# Editing a minibinder against Immunity protein 53

The target is Immunity protein 53 of a polymorphic toxin system from Pseudonocardiaceae.

Target sequence: MVVLMDTVGGFLDLLGIPADKYAIGGETHERWCLTAEDDGTWHVFWSERGSRFDEVPFAREEDACIHLIGRFAVQQLTQGLLQARQN

Starting binder sequence: EENKDIEERLEQISALLDQAVELSESEEKKELAYLIFLTIVQMLAQWLDENGNGELKAEAIAIYENEKDPEGLSEAIKKLLKKIKAAFEAESS

The predicted pose of the binder on its target:
């Protein structure tokens, strides 16, 4: 499966994640951000008070997109919002 | 203490993996479970890097790059978790 920055929002919509919970292509406080960095890498992190937390760098755009979706999917699974046997 | 925190983290990740394996049994949610498997490996690779374990980080990266089958991916993650636990227990001796 290939997920890029111009399609990742669609996957987050399928998970029911409000658009104000993340930022794609930019950095905004109190949310998960996916940025394209000047050095040609891609970073996923939680932004708060001008700082980056749990920051993970990626050499490929699709890996960063997978990680962004995955952070929310993991959160939903651990909160019991996803179920193995039904919706 | 660092060893206790590591064991708690491993238990949490193992539980998450078990939940994702259950999710993967649904054909409708198998793709989502696959994404969760990949995310777990990415989290492990970053965590191993932060803890200075380059050998196991390299194994995590290899799993991410080479395991394309969801069942194979979940099994590889289980084996990696056992290796991580064993490595930290060996360091305490």
């Amino acid at each position: 499966m290939v997920v890029l920055m111009d399609t990742v929002g669609g996957f987050l919509d399928l998970l029911g994640i409000p658009a104000d919970k993340y930022a794609i292509g930019g950095e905004t406080h109190e949310r998960w951000c996916l940025t394209a960095e000047d050095d040609g890498t891609w970073h996923v992190f939680w932004s708060e008070r001008g700082s980056r937390f749990d920051e993970v760098p990626f050499a490929r755009e699709e890996d960063a997109c997978i990680h962004l979706i995955g952070r929310f999917a993991v959160q939903q699974l651990t909160q019991g919002l996803l179920q193995a046997r039904q919706n | 203490e660092e060893n206790k925190d590591i064991e708690e983290r491993l238990e949490q990740i193992s539980a998450l993996l078990d939940q994702a394996v259950e999710l993967s049994e649904s054909e409708e949610k198998k793709e989502l479970a696959y994404l969760i498997f990949l995310t777990i490996v990415q989290m492990l690779a970053q965590w191993l890097d932060e803890n200075g374990n380059g050998e196991l980080k390299a194994e995590a990266i290899a799993i991410y790059e080479n395991e394309k089958d969801p069942e194979g991916l979940s099994e590889a993650i289980k084996k990696l978790l056992k290796k991580i636990k064993a490595a930290f227990e060996a360091e305490s001796s």

All structures and binding effects described here are computed predictions, not measurements.

## 1. Thr39 to Gln

In the binder's second helix, Thr39 rests against target Gly70. What does a longer, polar glutamine do there?

Result: The edit is predicted to weaken binding and is dropped. The mutant cannot be placed reliably, perhaps because an amide finds no partner on this largely nonpolar patch.

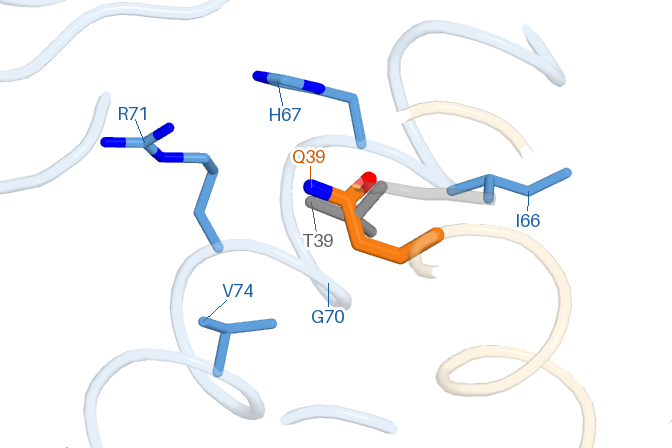
Thr39 to Gln near target Ile66, His67, Gly70 and Val74, with the old side chain gray, the new one orange and target residues blue. Only one of the repeated predictions is pictured each time, with dashes for its possible hydrogen bonds; the text counts only contacts that most of the models share.

## 2. Asn3 to Gly

Binder Asn3, early in the first helix, has no lasting target contact. Does removing its side chain matter?

Result: The calculation disfavors the edit, which is discarded. The binding position becomes uncertain. Contacts do not explain this, though glycine may loosen the helix.

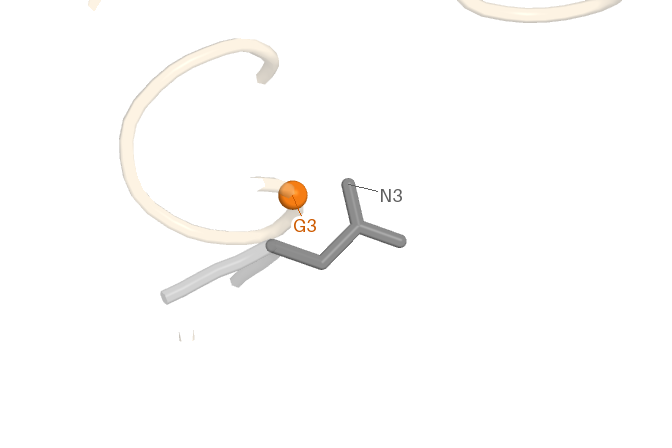
Asn3 to Gly, with no target residue close enough to draw.

## 3. Leu35 to Val

Leu35, in the binder's second helix, touches target Met1 and Ile66. How does a shorter, branched side chain fare?

Result: Valine is predicted to stabilize the complex, and this mutant becomes the current lead. Val35 keeps both partners and adds target Phe11 and Ile69. Binder Glu31, Tyr34 and Met43 gain contacts while Gln42 and Gln46 lose some, suggesting that the helix settles differently around the smaller residue.

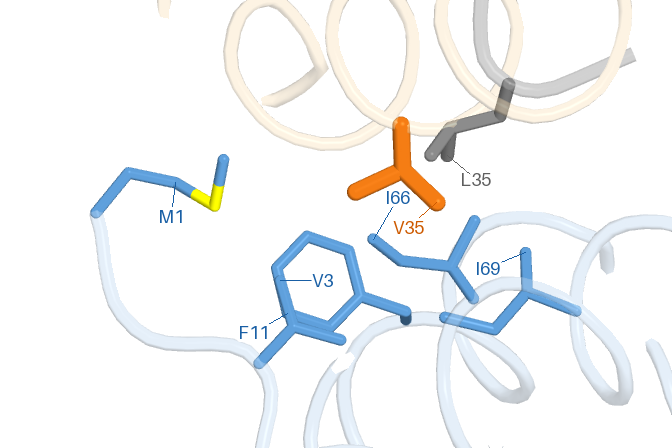
Leu35 to Val among target Met1, Val3, Phe11, Ile66 and Ile69.

## 4. Glu22 to Tyr, Leu23 to Lys, Gln42 to Ile

In the binder's first helix, Glu22 grazes target Ala84 and Leu23 leans on it. Gln42, in the second, brushes target Asp63, Ile66 and His67. What follows when all three change?

Result: Predicted binding weakens sharply, so the current lead stays. No dependable arrangement emerges. Isoleucine cannot hydrogen-bond through its side chain and lysine charges a nonpolar contact, but neither can be blamed alone.

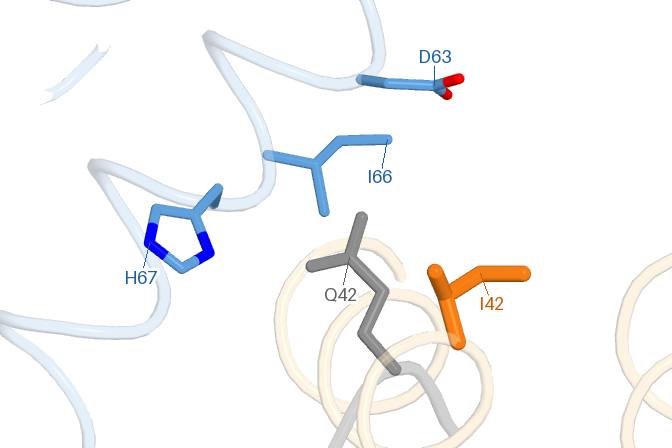
Gln42 to Ile, overlaid on the earlier pose, near target Asp63, Ile66 and His67.

## 5. Leu23 to Thr

Binder Leu23 meets target Ala84. What if it alone becomes a small, polar threonine?

Result: Predicted binding is essentially unchanged, and leucine stays. Thr23 has no steady partner, so this contact probably contributes little.

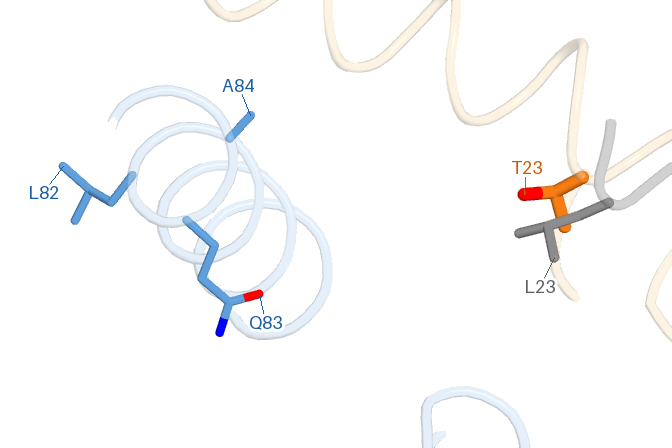
Leu23 to Thr beside target Leu82, Gln83 and Ala84.

## 6. Lys29 to Tyr, Tyr34 to Phe, Glu65 to Asp

Binder Lys29 (second helix) and Glu65 (third helix) lack steady target contacts, while Tyr34 touches target Met1. How does this combination fare?

Result: The calculation favors it, and all three edits enter the current lead. Tyr29 lies against target Leu14 and Leu82, Phe34 keeps Met1, and Asp65 forms a salt bridge with target Arg60. Binder Met43 loses target Val74. Added nonpolar cover and charge pairing may both help, though their shares are unknown.

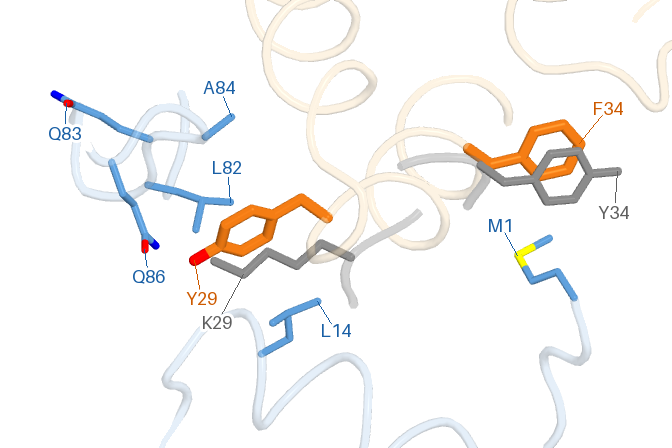
Lys29 to Tyr and Tyr34 to Phe near target Met1, Leu14, Leu82 and Ala84.

## 7. Val35 to Leu

Binder Val35 contacts target Met1, Phe11, Ile66 and Ile69. What does leucine do in this new setting?

Result: It is predicted to destabilize the complex greatly, so valine remains. Leu35 touches the same residues, but binder Glu28, Tyr29 and Leu32 all lose target Leu14, despite gains elsewhere. The extra bulk may lever that end of the helix away.

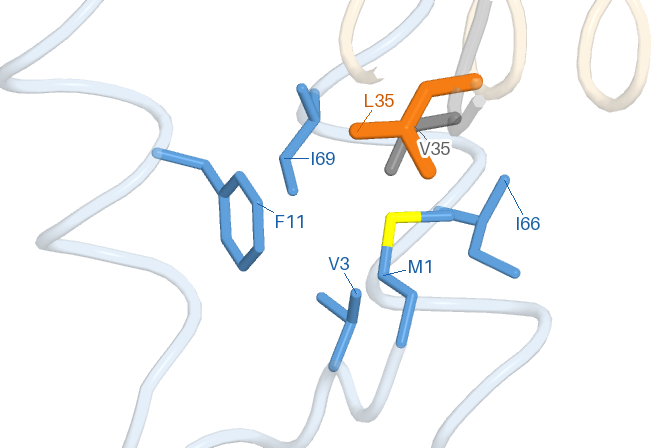
Val35 to Leu among target Met1, Phe11, Ile66 and Ile69.

## 8. Glu31 to Tyr

Glu31, in the binder's second helix, lies against target Met1 and Phe11. How does an aromatic ring compare?

Result: Tyrosine is disfavored by the calculation and set aside. It keeps both partners and binder Gln42 gains contacts, yet Glu28 and Leu32 lose target Leu14, and Val35 loses target Phe11. The ring may crowd its neighbors.

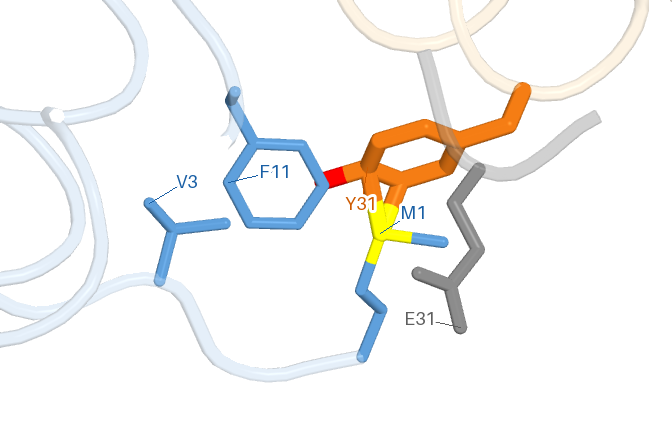
Glu31 to Tyr beside target Met1, Val3 and Phe11.

## 9. Thr39 to Met

Binder Thr39 still faces target Gly70. What about a long, flexible, nonpolar replacement?

Result: The calculation sees little difference, and threonine is retained. Met39 keeps the Gly70 contact, with small rearrangements elsewhere. Length alone therefore seems not to explain the glutamine outcome.

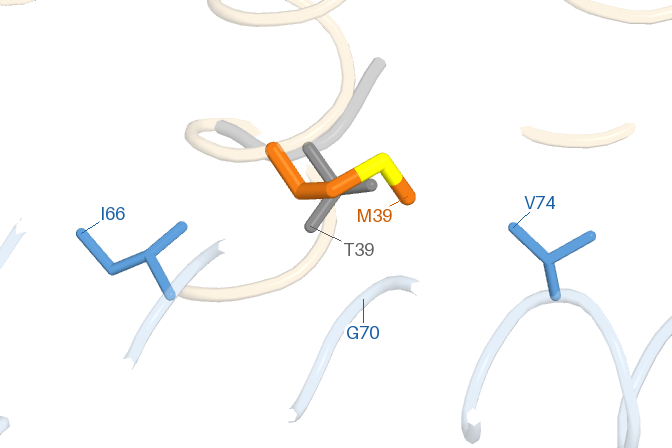
Thr39 to Met near target Ile66, Gly70 and Val74.

## 10. Glu22 to Phe, Glu25 to Phe, Tyr64 to Phe

Binder Glu22 and Glu25 have no steady partners in the current lead. Tyr64, in the third helix, touches and hydrogen-bonds to target Asp63. What do three phenylalanines bring?

Result: Much weaker binding is predicted, and none is kept. Phe22 and Phe25 find no partner, Phe64 only skims target Asp63 and Ile66, and contacts with target Leu14, Val74 and Leu77 are lost. The missing hydroxyl is a plausible cause, though it is not tested alone.

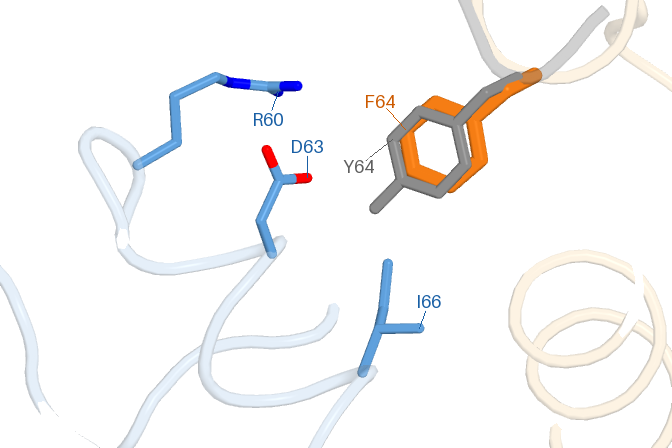
Tyr64 to Phe near target Arg60, Asp63 and Ile66.

## 11. Glu28 to Ser, Thr39 to Lys, Asp65 to Thr

Binder Glu28 touches target Leu14, Thr39 meets target Gly70, and Asp65 pairs with target Arg60. How does the complex respond to these shifts in charge?

Result: The mutant is strongly disfavored by the calculation and abandoned. The binder sits differently, with Lys39 touching target Leu15 and Ala73 and hydrogen-bonding to Gln76. Ser28 and Thr65 lack steady contacts. The lost salt bridge and a charge in the nonpolar center could both contribute.

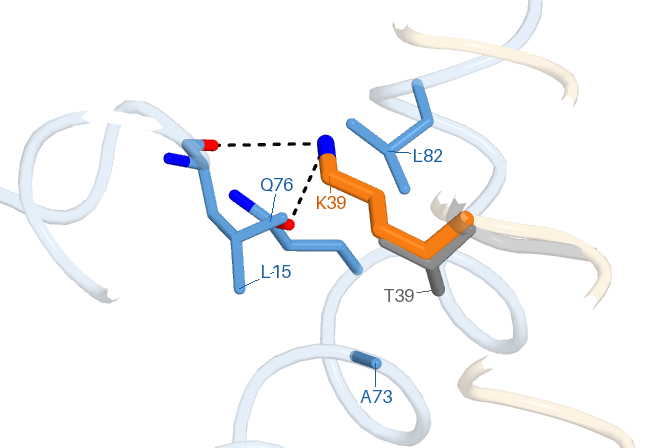
Thr39 to Lys, with the old binder overlaid on the new pose, near target Leu15, Ala73, Gln76 and Leu82.

## 12. Gln46 to Arg

Gln46, late in the binder's second helix, now has no consistent target contact. What does a longer, positive side chain do?

Result: Arginine is predicted to strengthen binding and joins the current lead. It only grazes target Val56, so the contacts do not explain the gain.

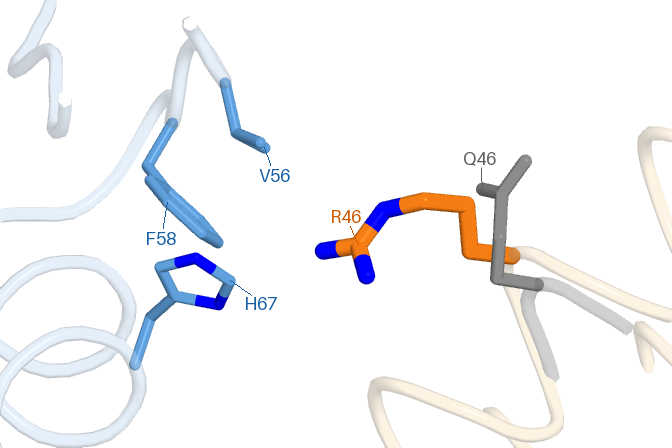
Gln46 to Arg near target Val56, Phe58 and His67.

## 13. Ile36 to Thr

Ile36, in the binder's second helix, nestles against target Ala73 and Leu77. Does a smaller, polar residue behave differently?

Result: The complex is predicted to be far less stable, so isoleucine stays. Thr36 scarcely reaches either partner, and binder Glu31 loses target Phe11. This patch apparently needs a larger hydrophobic side chain.

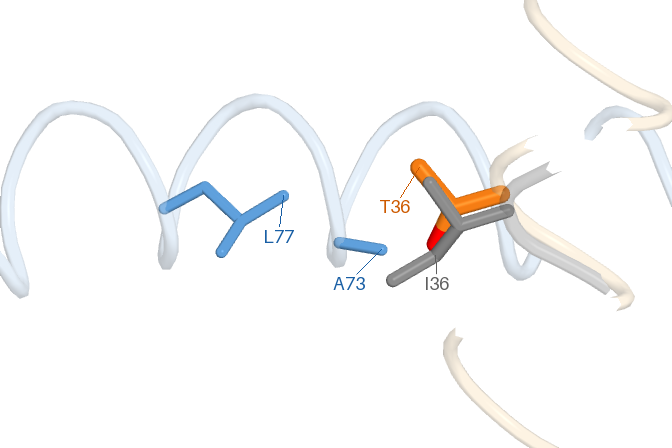
Ile36 to Thr beside target Ala73 and Leu77.

## 14. Val35 to Leu

Binder Val35 still touches target Met1, Phe11, Ile66 and Ile69. How does leucine fare with Arg46 present?

Result: The calculation again disfavors it heavily, and valine is kept. Leu35 holds the same partners, but binder Tyr29 and Leu32 lose target Leu14, and Glu31 loses target Phe11. Gln42 gains a hydrogen bond to target His67, evidently too little to compensate.

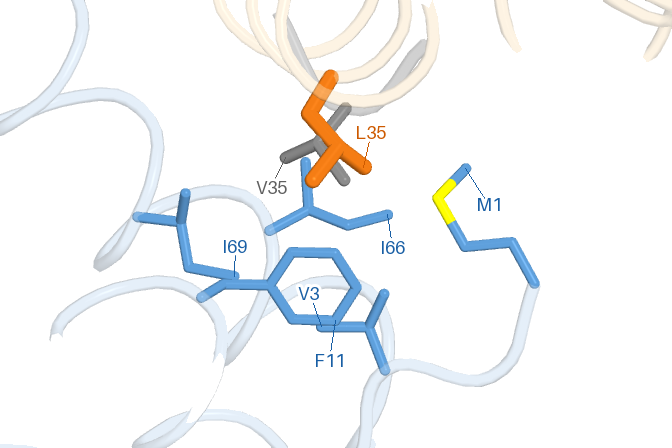
Val35 to Leu among target Met1, Val3, Phe11, Ile66 and Ile69.

## 15. Ser26 to Asp

Ser26, in the loop between the binder's first two helices, lightly touches target Ala84. What does a negative charge do here?

Result: Predicted stability hardly moves, and serine remains. Asp26 hydrogen-bonds to the backbone of target Arg85, but a bond this peripheral may merely replace one with water.

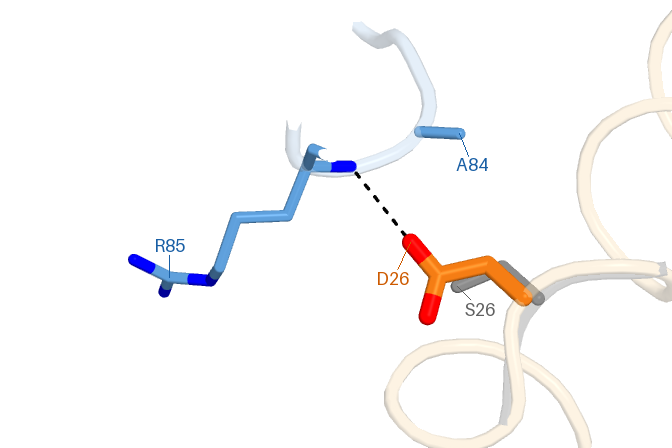
Ser26 to Asp near target Ala84 and Arg85.

## 16. Gln19 to Leu, Leu32 to Ala, Thr39 to Val

Binder Gln19 and Thr39 hydrogen-bond to the backbones of target Leu77 and Ile66, respectively, while Leu32 covers target Leu14 and Leu15. What happens when all three are replaced by nonpolar alternatives?

Result: A large loss of binding is predicted, leaving the current lead in place. The model finds no trustworthy placement. The edits remove hydrogen-bonding groups and hydrophobic bulk together, so the cause cannot be isolated.

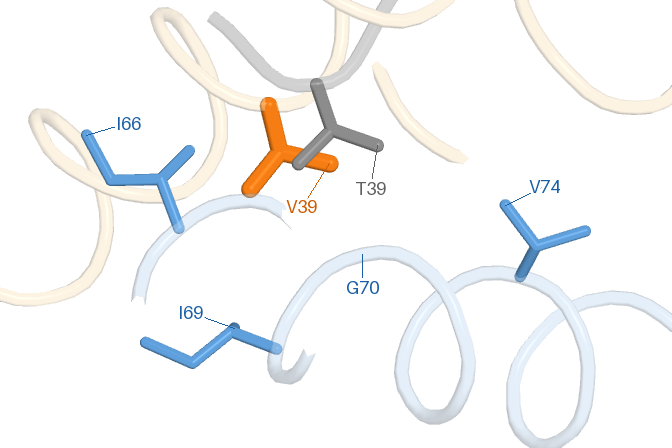
Thr39 to Val near target Ile66, Ile69, Gly70 and Val74.

## 17. Ser74 to Gly

Ser74, in the binder's fourth helix, makes no steady target contact. What is the effect of glycine?

Result: The edit is predicted to destabilize the complex and is dropped. Gly74 has no partner either, so contacts offer no explanation; a more flexible helix is one possibility.

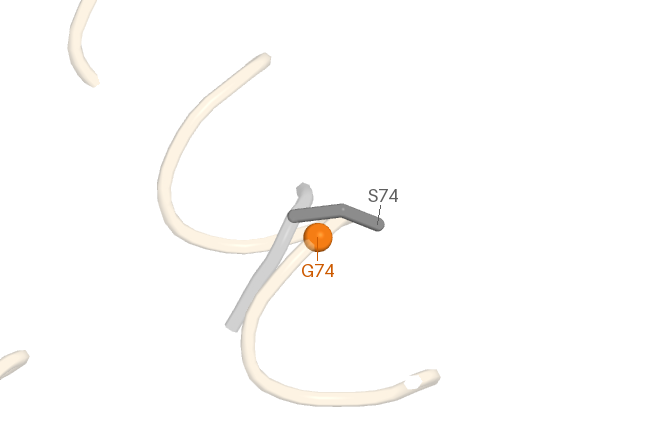
Ser74 to Gly, with no target residue close enough to draw.

## 18. Leu23 to Phe, Glu28 to Trp, Arg46 to Phe

Binder Leu23 now touches target Leu82, Gln83 and Ala84, Glu28 meets target Leu14, and Arg46 brushes target Val56. How do aromatic rings fare at these edges?

Result: The calculation strongly disfavors them, and they are discarded. Phe46 settles on Val56, but Phe23 loses Gln83 and Trp28 has no steady partner. Binder Tyr29 and Leu32 lose Leu14, and Gln19 loses its backbone hydrogen bond. Together, the rings may disturb the fit.

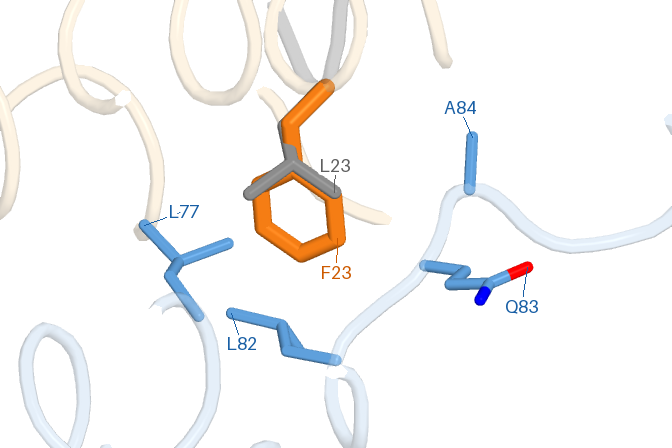
Leu23 to Phe near target Leu77, Leu82, Gln83 and Ala84.

## The final design

The best design comes from mutant 12 and carries Tyr29, Phe34, Val35, Arg46 and Asp65. It is predicted to bind far more strongly than the starting binder, with a confidently modelled interface.

Final binder sequence: EENKDIEERLEQISALLDQAVELSESEEYKELAFVIFLTIVQMLARWLDENGNGELKAEAIAIYDNEKDPEGLSEAIKKLLKKIKAAFEAESS

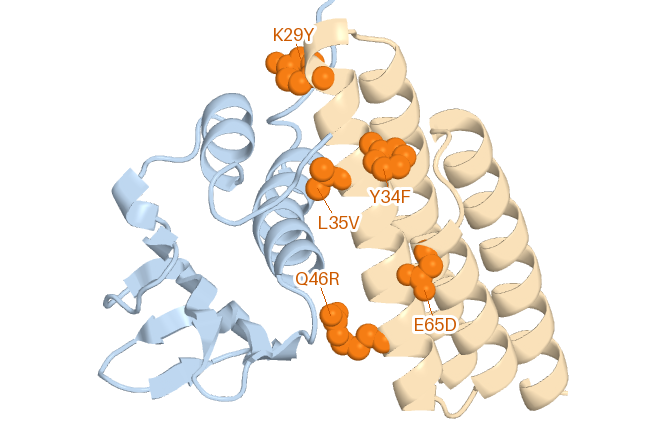
The final complex, with the target pale blue, the binder pale orange and the changed side chains as orange spheres.

## What this target wants

The predictions favor a closely fitted, largely hydrophobic face on the binder's second helix. Position 35 prefers valine to leucine against target Met1, Phe11, Ile66 and Ile69, and position 36 favors isoleucine's nonpolar bulk against target Ala73 and Leu77. Position 39, over target Gly70, accepts threonine or methionine but not glutamine. Binder Glu28, Tyr29 and Leu32 cover target Leu14, a contact that several disfavored mutants lose. Binder Leu16, Phe34 and Leu38 extend the nonpolar face.

Around it, the favored design pairs binder Tyr64 with target Asp63 and binder Asp65 with target Arg60, while Gln19 and Gln42 hydrogen-bond to the target backbone. None of these bonds is tested alone. Arginine is favored at binder position 46 for unclear reasons, and positions 23 and 26 tolerate some change.

The calculations argue against extra bulk at binder positions 31 and 35, threonine at 36, and glycine in the helices, even away from the interface. A new contact does not ensure a predicted gain, especially when it comes at the expense of those around target Leu14 and Phe11.